A nanobody against subunit S of a Treponema type I restriction endonuclease

The surface this nanobody covered on subunit S of a Treponema type I restriction endonuclease was made mostly of loops, with a few strand residues alongside. It offered two methionines, a leucine and an isoleucine as nonpolar footholds, together with exposed backbone and a polar run of serine, aspartate and asparagine. All structures and effects described here were predicted by a model, and none was tested in the laboratory.

Target sequence: MTKDKEKNTAFEDIATINSGKRPENMQEGSFPLVGAGSVMGYISSYNYDDKTLVIGRVGTHGKVQRFNCKCWCSDNTLTIKSNFYEYSYFILKNIDYGLLNRGSTQPLITQTDIKNIPIFFEETEVKNFEKSASKLMNVYDLNRKELEKLAQLKQLIVSQIARQRKDNF

Starting nanobody: QVQLVESGGGLVQAGGSLRLSCAASGFPVGDYRMYWYRQAPGKEREWVAAIEAGSGSTEYADSVKGRFTISRDNAKNTVYLQMNSLKPEDTAVYYCYVELDRMYWGQGTQVTVSA

Backbone model:
Amino acid sequence: MTKDKEKNTAFEDIATINSGKRPENMQEGSFPLVGAGSVMGYISSYNYDDKTLVIGRVGTHGKVQRFNCKCWCSDNTLTIKSNFYEYSYFILKNIDYGLLNRGSTQPLITQTDIKNIPIFFEETEVKNFEKSASKLMNVYDLNRKELEKLAQLKQLIVSQIARQRKDNF
Amino acid sequence: QVQLVESGGGLVQAGGSLRLSCAASGFPVGDYRMYWYRQAPGKEREWVAAIEAGSGSTEYADSVKGRFTISRDNAKNTVYLQMNSLKPEDTAVYYCYVELDRMYWGQGTQVTVSA
């Protein structure tokens, strides 16, 4: 059996696609503000609190962000929720942005563009994929979180060294 | 280096008008959604207006709809906020904002509307 199975339905049949929202009030806090390609900062409110996939409406082709926490997804994002989180991640990672470009240098990606992605779906096969992929991606997500913590510690140490140099001059 | 510099604030009587400018450097304003926020003393910073990348479609908070107009001049790399029919409730520091690799804010410009 190959991975090039016949596409028999649309992505919206297995996923819910929404647009993010602009923060009405901007106060610093602890919840990630999620932008088109990265976490932009931290604010005091959230509009999502569970497993969410996030892509940019502009500029960040191929970048798919993974969240399972309280966060605010901005109006520069599209959000995707599905019982088939890992399968949906795979679909989003493999989008042919050339087909969505419509000849523009900076095309906006719409909810309709994402909803209408042709996909393969057969319940048993996709559930088996989801189970296997979920185990692998849990390890990946844990390692990514540890790398983020190490990067923060490295930055703290670099800042400390720079401060000590100033004090000794 | 990304920088946003607001100007055009000041003291104005109720019913008056002001035009704010946000001069941007380090990125082209036409390629990103650009925003105005404002903050009154003792209040949270609140959204006022936005202008979409490319198309220039605009959106406004209900409290300013019909009175304020956001626009941009890509050649000058500048975003504007035209404020008409000003009310004492519009008194605030006004901030230009953009979402790039992180949140970027200008230093703000004070608008004071006297009764």

Numbering is sequential along each chain and follows no antibody scheme. At the start, the nanobody's framework lay against the target loop from Arg22 to Gln27, and binder Tyr37, Tyr97, Met103 and Trp105 gathered around target Met26. Arg33 and Tyr35 of CDR1, with Glu99 of CDR3, engaged the target's Ser74, Asp75 and Asn76. Each mutant was made from the running best and compared with it.

The first mutant combined Tyr97→Asn and Glu99→Asp in CDR3, and its predicted affinity was far lower. Tyr97 had rested against target Met26, while Glu99 had lain on target Met40 and hydrogen bonded to Ser74 and Asn76. The mutant could not be placed reliably. Both new side chains are shorter and may have fallen short of their partners, but their effects could not be separated.

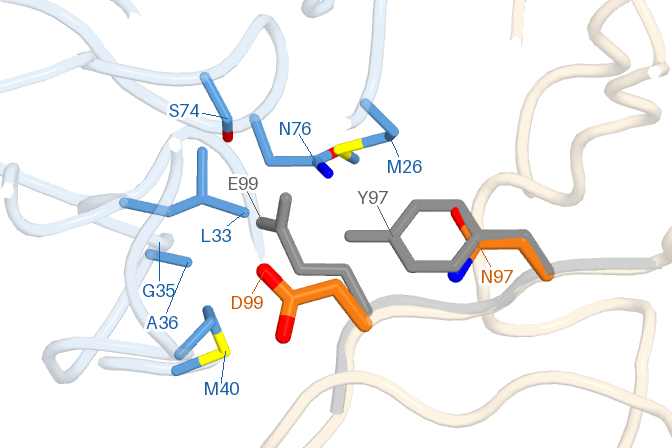
Tyr97→Asn and Glu99→Asp laid onto the earlier pose near target Met26, Met40, Ser74 and Asn76, with old side chains gray, new ones orange and target residues blue. The close-ups each come from a single predicted structure, whose polar contacts are dashed; only those that persist from model to model count as bonds in the text.

Leu100→Trp, also in CDR3, increased predicted affinity, and this mutant became the running best. Leucine had only grazed target Met40, and tryptophan did the same. Elsewhere, binder Glu59 came close to target Asp75, a pairing of like charges that would hardly help. The contacts therefore did not explain the gain.

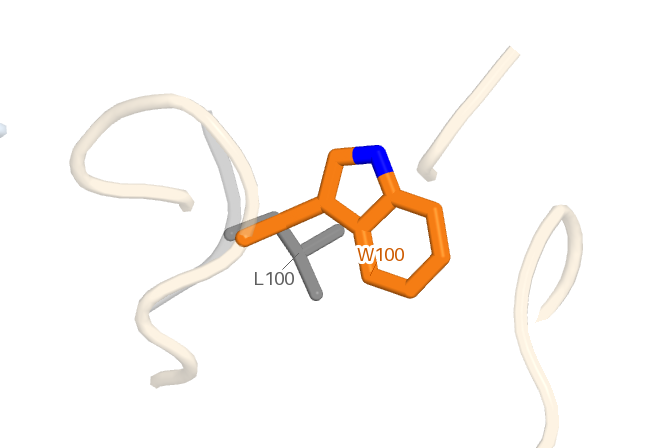
Leu100→Trp, with no target residue near enough to be drawn.

Glu99→Leu scored far below the running best. The glutamate had combined contact with target Met40 and hydrogen bonds to Ser74 and Asn76, although it sat near the negative Asp75. Leucine removes that repulsion and could suit a methionine, yet no dependable binding mode emerged. Its side chain cannot hydrogen bond, which suggested that those bonds were worth more than the repulsion cost.

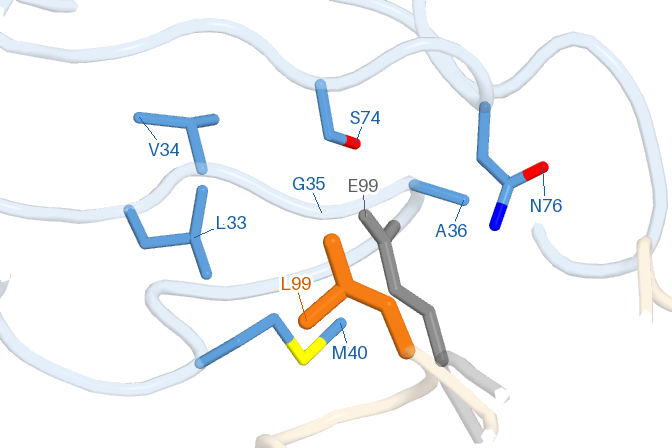
Glu99→Leu beside target Met40, Ser74 and Asn76.

With Met103→Val in CDR3, predicted affinity decreased sharply. In the running best, this methionine spread across target Leu33, Met40, Gly41 and Ile43, and its backbone hydrogen bonded to that of Met40. The model could not settle on a complex for the mutant. Valine is hydrophobic too, but it is short and branches close to the backbone, so it probably could not cover the same patch.

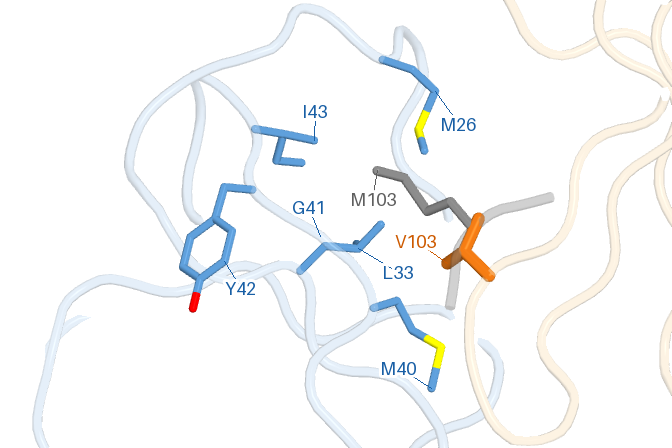
Met103→Val with target Leu33, Met40, Gly41 and Ile43.

Met103→Pro was computed to be highly unfavorable, and it left the nanobody's placement uncertain. Proline lacks the reach that methionine had over the target strands. It also has no backbone NH and restricts the chain's shape, either of which could have upset the backbone pairing with target Met40.

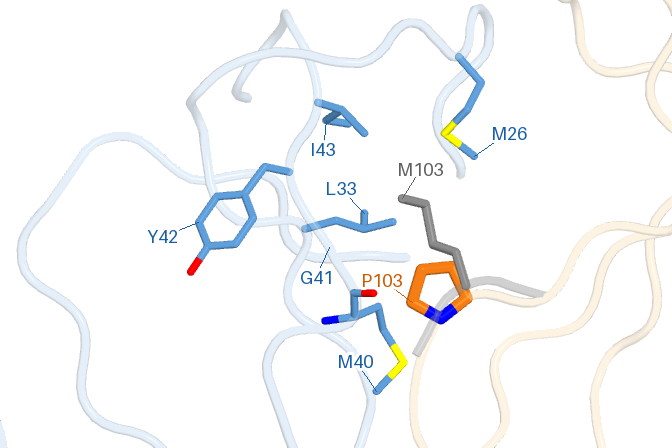
Met103→Pro laid onto the earlier pose, near target Leu33, Met40, Gly41 and Ile43.

A mutant carrying Tyr97→Gln and Trp100→Asn had much lower predicted affinity. Two aromatic rings gave way to smaller polar amides, and no trustworthy pose resulted. Tyr97 had been seated on target Met26 whereas Trp100 only brushed target Met40, making position 97 the likelier cause, though this pair could not establish that.

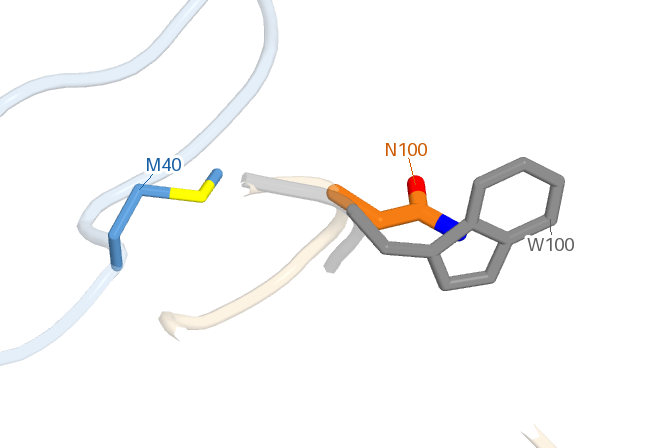
Trp100→Asn laid onto the earlier pose, beside target Met40.

Glu99→His lowered predicted affinity greatly. Histidine kept the contact with target Met40, lay against Asn76, and hydrogen bonded to Asp75 and, through its own backbone, to Asn76. Glutamate's bond to target Ser74 was gone. Elsewhere, binder Tyr32, Tyr35 and Trp100 gained contacts with target Val58, Arg22 and Ala36, respectively. However, hydrogen bonds were lost from binder Tyr35 to target Asn76, and from binder Tyr37 and Arg45 to the target backbone at Pro23 and Met26. Accommodating the ring seemed to shift the interface, at a cost the new contacts did not repay.

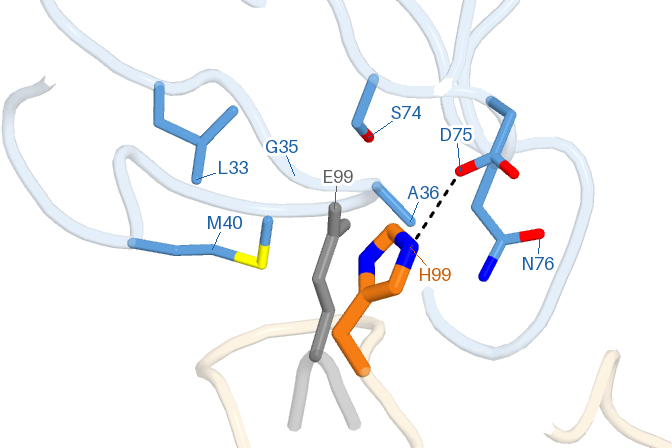
Glu99→His among target Met40, Ser74, Asp75 and Asn76.

The charge reversal Arg33→Glu in CDR1 was expected to hurt badly. Arginine had lain against target Asp75, forming a salt bridge with its side chain and a hydrogen bond to its backbone, despite the nearby positive charge of target Arg57. The mutant adopted a different pose, in which Glu33 paired with target Lys131. Repulsion from Asp75 plausibly disfavored the original arrangement, and a new salt bridge elsewhere was no sign of a better design.

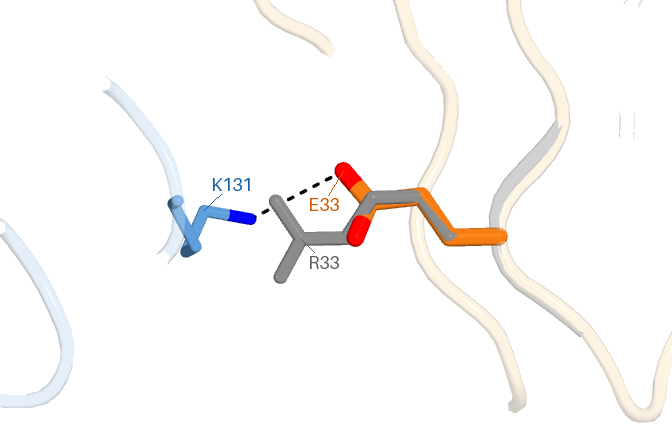
Arg33→Glu with target Lys131, the old binder laid onto the new pose.

Together, Glu99→Asp and Trp100→Tyr scored far below the running best, with no convincing complex. Aspartate keeps the charge but is shorter by a methylene, which may have put target Ser74 and Asn76 out of reach. Trp100 had little direct contact to lose. Still, aspartate was never tried alone, so blaming it remained an inference.

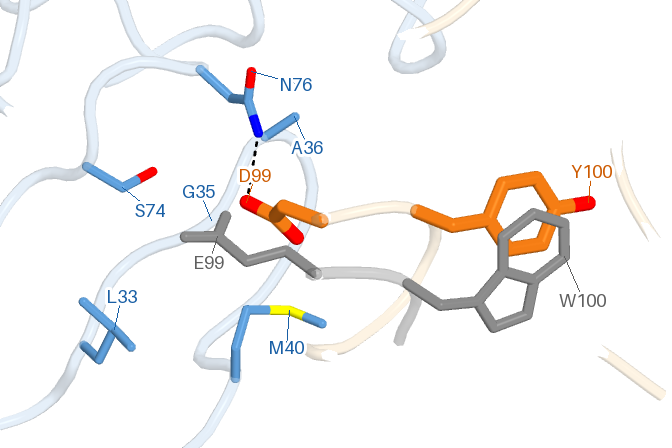
Glu99→Asp and Trp100→Tyr near target Met40, Ser74 and Asn76.

Predicted affinity decreased steeply with Asp31→Tyr in CDR1. The aspartate had made only glancing contact with target Val58 and Gln106, yet the mutant had no well-defined placement. A bulky ring or the loss of negative charge might have been responsible, but such light contacts did not account for so large an effect.

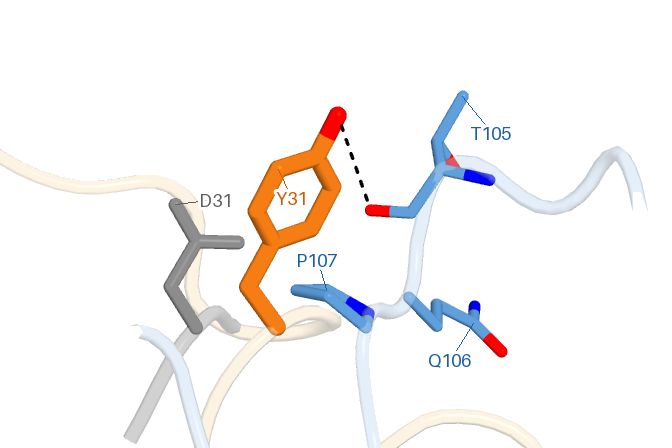
Asp31→Tyr beside target Thr105, Gln106 and Pro107.

Tyr97→Phe, which removes only a hydroxyl, was computed to be strongly unfavorable. Where tyrosine had leaned on target Met26, phenylalanine made no consistent target contact. Binder Glu99 gained contacts with target Ala36 and Asn76, and the backbone of binder Asp101 bonded to target Ser38. Meanwhile, framework Tyr37 lost its bond to target Pro23, and framework Trp47 let go of target Glu24. The hydroxyl had no hydrogen bond of its own to the target, so it may have acted indirectly, positioning the ring and its neighbors.

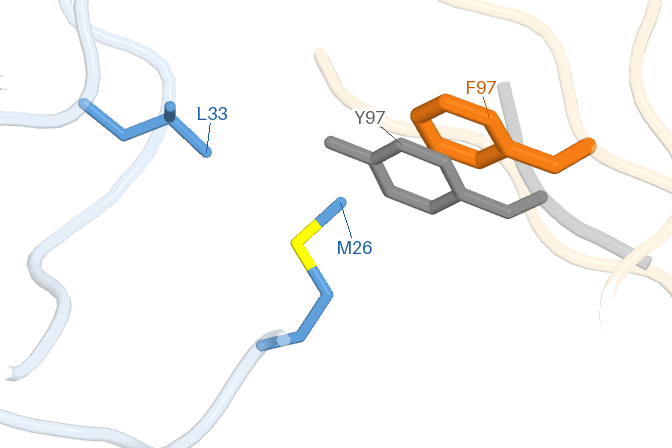
Tyr97→Phe with target Met26 and Leu33.

For Arg33→Gln with Tyr97→Phe, predicted affinity was far lower, and the binding mode was unresolved. Neutral glutamine cannot replace arginine's salt bridge to target Asp75. Because Phe97 alone had already lost the contact with target Met26 and carried a large penalty, the glutamine's share could not be judged.

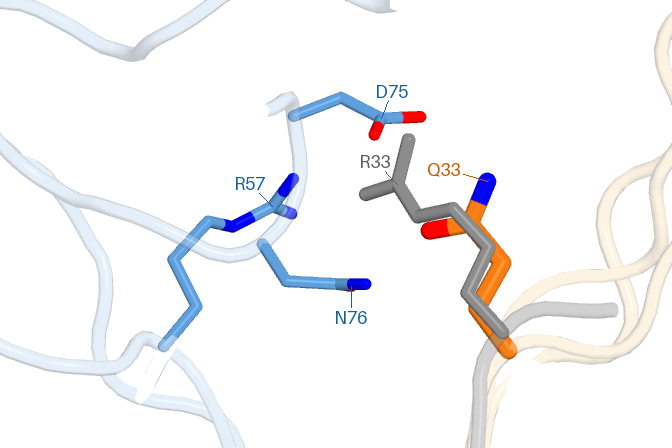
Arg33→Gln near target Arg57, Asp75 and Asn76.

The mutant with Asp31→Glu and Trp100→Phe scored above the running best and replaced it, so both substitutions were carried forward. Asp31 had skimmed target Val58 and Gln106, and Glu31 skimmed only Gln106. Phe100, like tryptophan, just reached target Met40. Each change preserved the character of a peripheral residue, one acidic and one aromatic. Neither could be credited separately, and these contacts offered no clear reason for the gain.

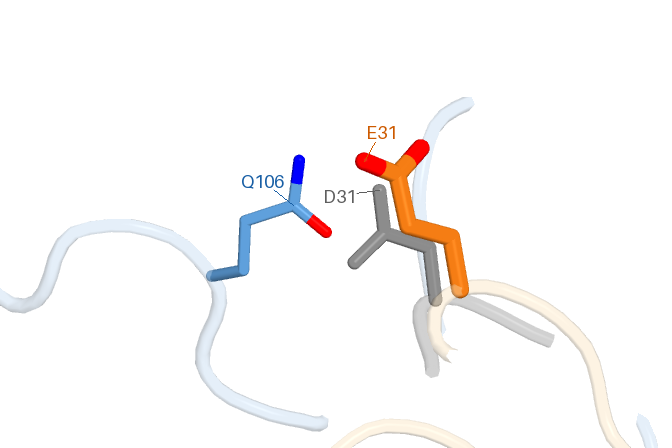
Asp31→Glu beside target Gln106.

Pairing Arg33→Asn with Tyr97→Ile was expected to hurt severely, and the model found no reliable placement. Asparagine has neither the length nor the charge that arginine brought to target Asp75. Isoleucine is nonpolar but lacks the flat ring that lay on target Met26. Either loss, or both, could have been decisive.

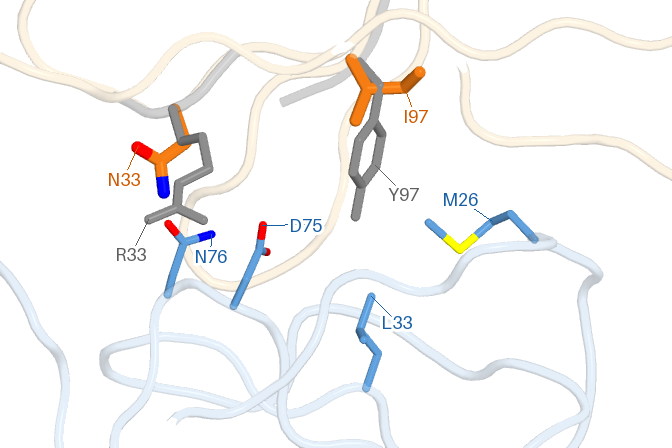
Arg33→Asn and Tyr97→Ile laid onto the earlier pose, with target Met26, Leu33, Asp75 and Asn76.

Tyr35→Trp with Tyr97→Val gave a large decrease in predicted affinity. Tyr35 had rested on target Asp75 and hydrogen bonded to both Asp75 and Asn76. Tryptophan is bulkier and has no hydroxyl, while valine offers target Met26 much less surface than Tyr97 did. With no credible pose for the mutant, crowding at one site and a gap at the other were only possibilities.

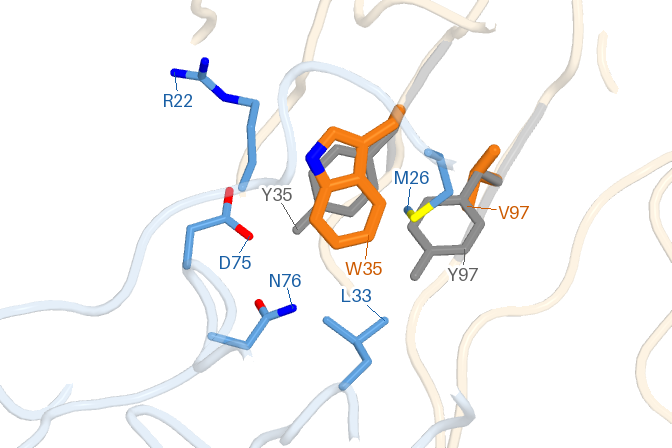
Tyr35→Trp and Tyr97→Val laid onto the earlier pose, near target Arg22, Met26, Asp75 and Asn76.

The combination of Tyr35→Trp and Glu99→Tyr scored far below the running best and could not be docked with confidence. Both original side chains had hydrogen bonded to target Asn76, with Tyr35 also bonding to target Asp75 and Glu99 to target Ser74. Two larger aromatic side chains probably disrupted this shared network.

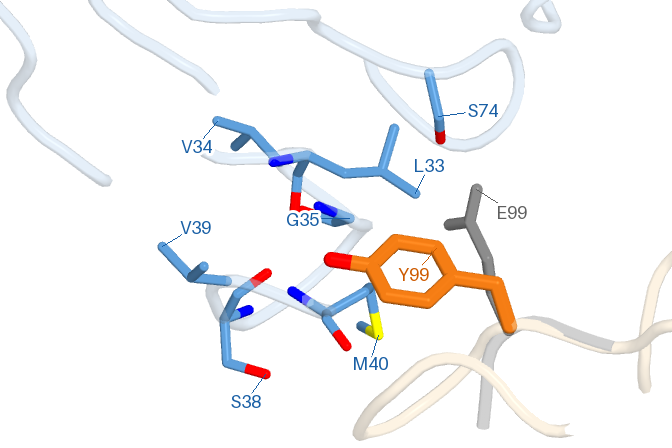
Glu99→Tyr laid onto the earlier pose, near target Leu33, Met40 and Ser74.

The best design overall carried Asp31→Glu and Leu100→Phe relative to the start. Its predicted affinity was far higher than that of the starting nanobody, and its interface was modelled with confidence. The central contacts persisted, while binder Arg102 now lay on target Met40, and binder Met103 had traded target Met26 for Ile43 and a backbone bond to Met40.

Final nanobody: QVQLVESGGGLVQAGGSLRLSCAASGFPVGEYRMYWYRQAPGKEREWVAAIEAGSGSTEYADSVKGRFTISRDNAKNTVYLQMNSLKPEDTAVYYCYVEFDRMYWGQGTQVTVSA

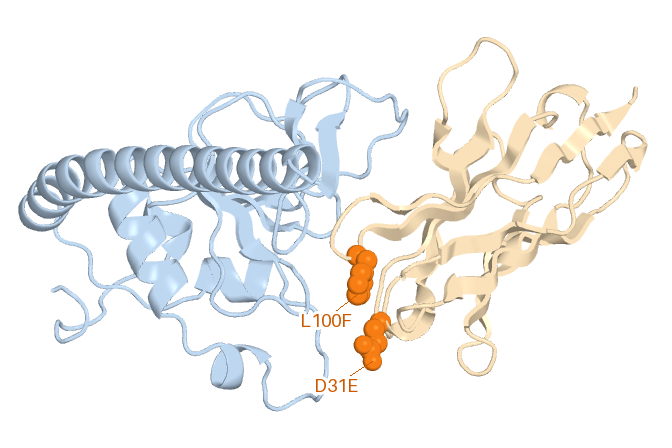
The final complex, with the target pale blue, the binder pale orange and the substituted Glu31 and Phe100 side chains as orange spheres.

For this target, the predictions favor a binder that serves both the polar loop and the methionine patches. Facing target Ser74, Asp75 and Asn76, they favor a long positive arginine at binder position 33, a hydrogen-bonding glutamate at 99 and probably tyrosine at 35, which was changed only in pairs. They favor tyrosine, hydroxyl included, at 97 against target Met26, and a long, flexible methionine at 103 over target Leu33, Met40, Gly41 and Ile43. Framework Tyr37, Arg45 and Trp47 were never varied, but their bonds to the target backbone appear worth preserving. The predictions disfavor reversing the charge at 33, leucine or histidine at 99, valine or proline at 103, phenylalanine at 97 and tyrosine at 31. The computed gains came at lightly contacting positions, with an acid kept at 31 and tryptophan or phenylalanine at 100.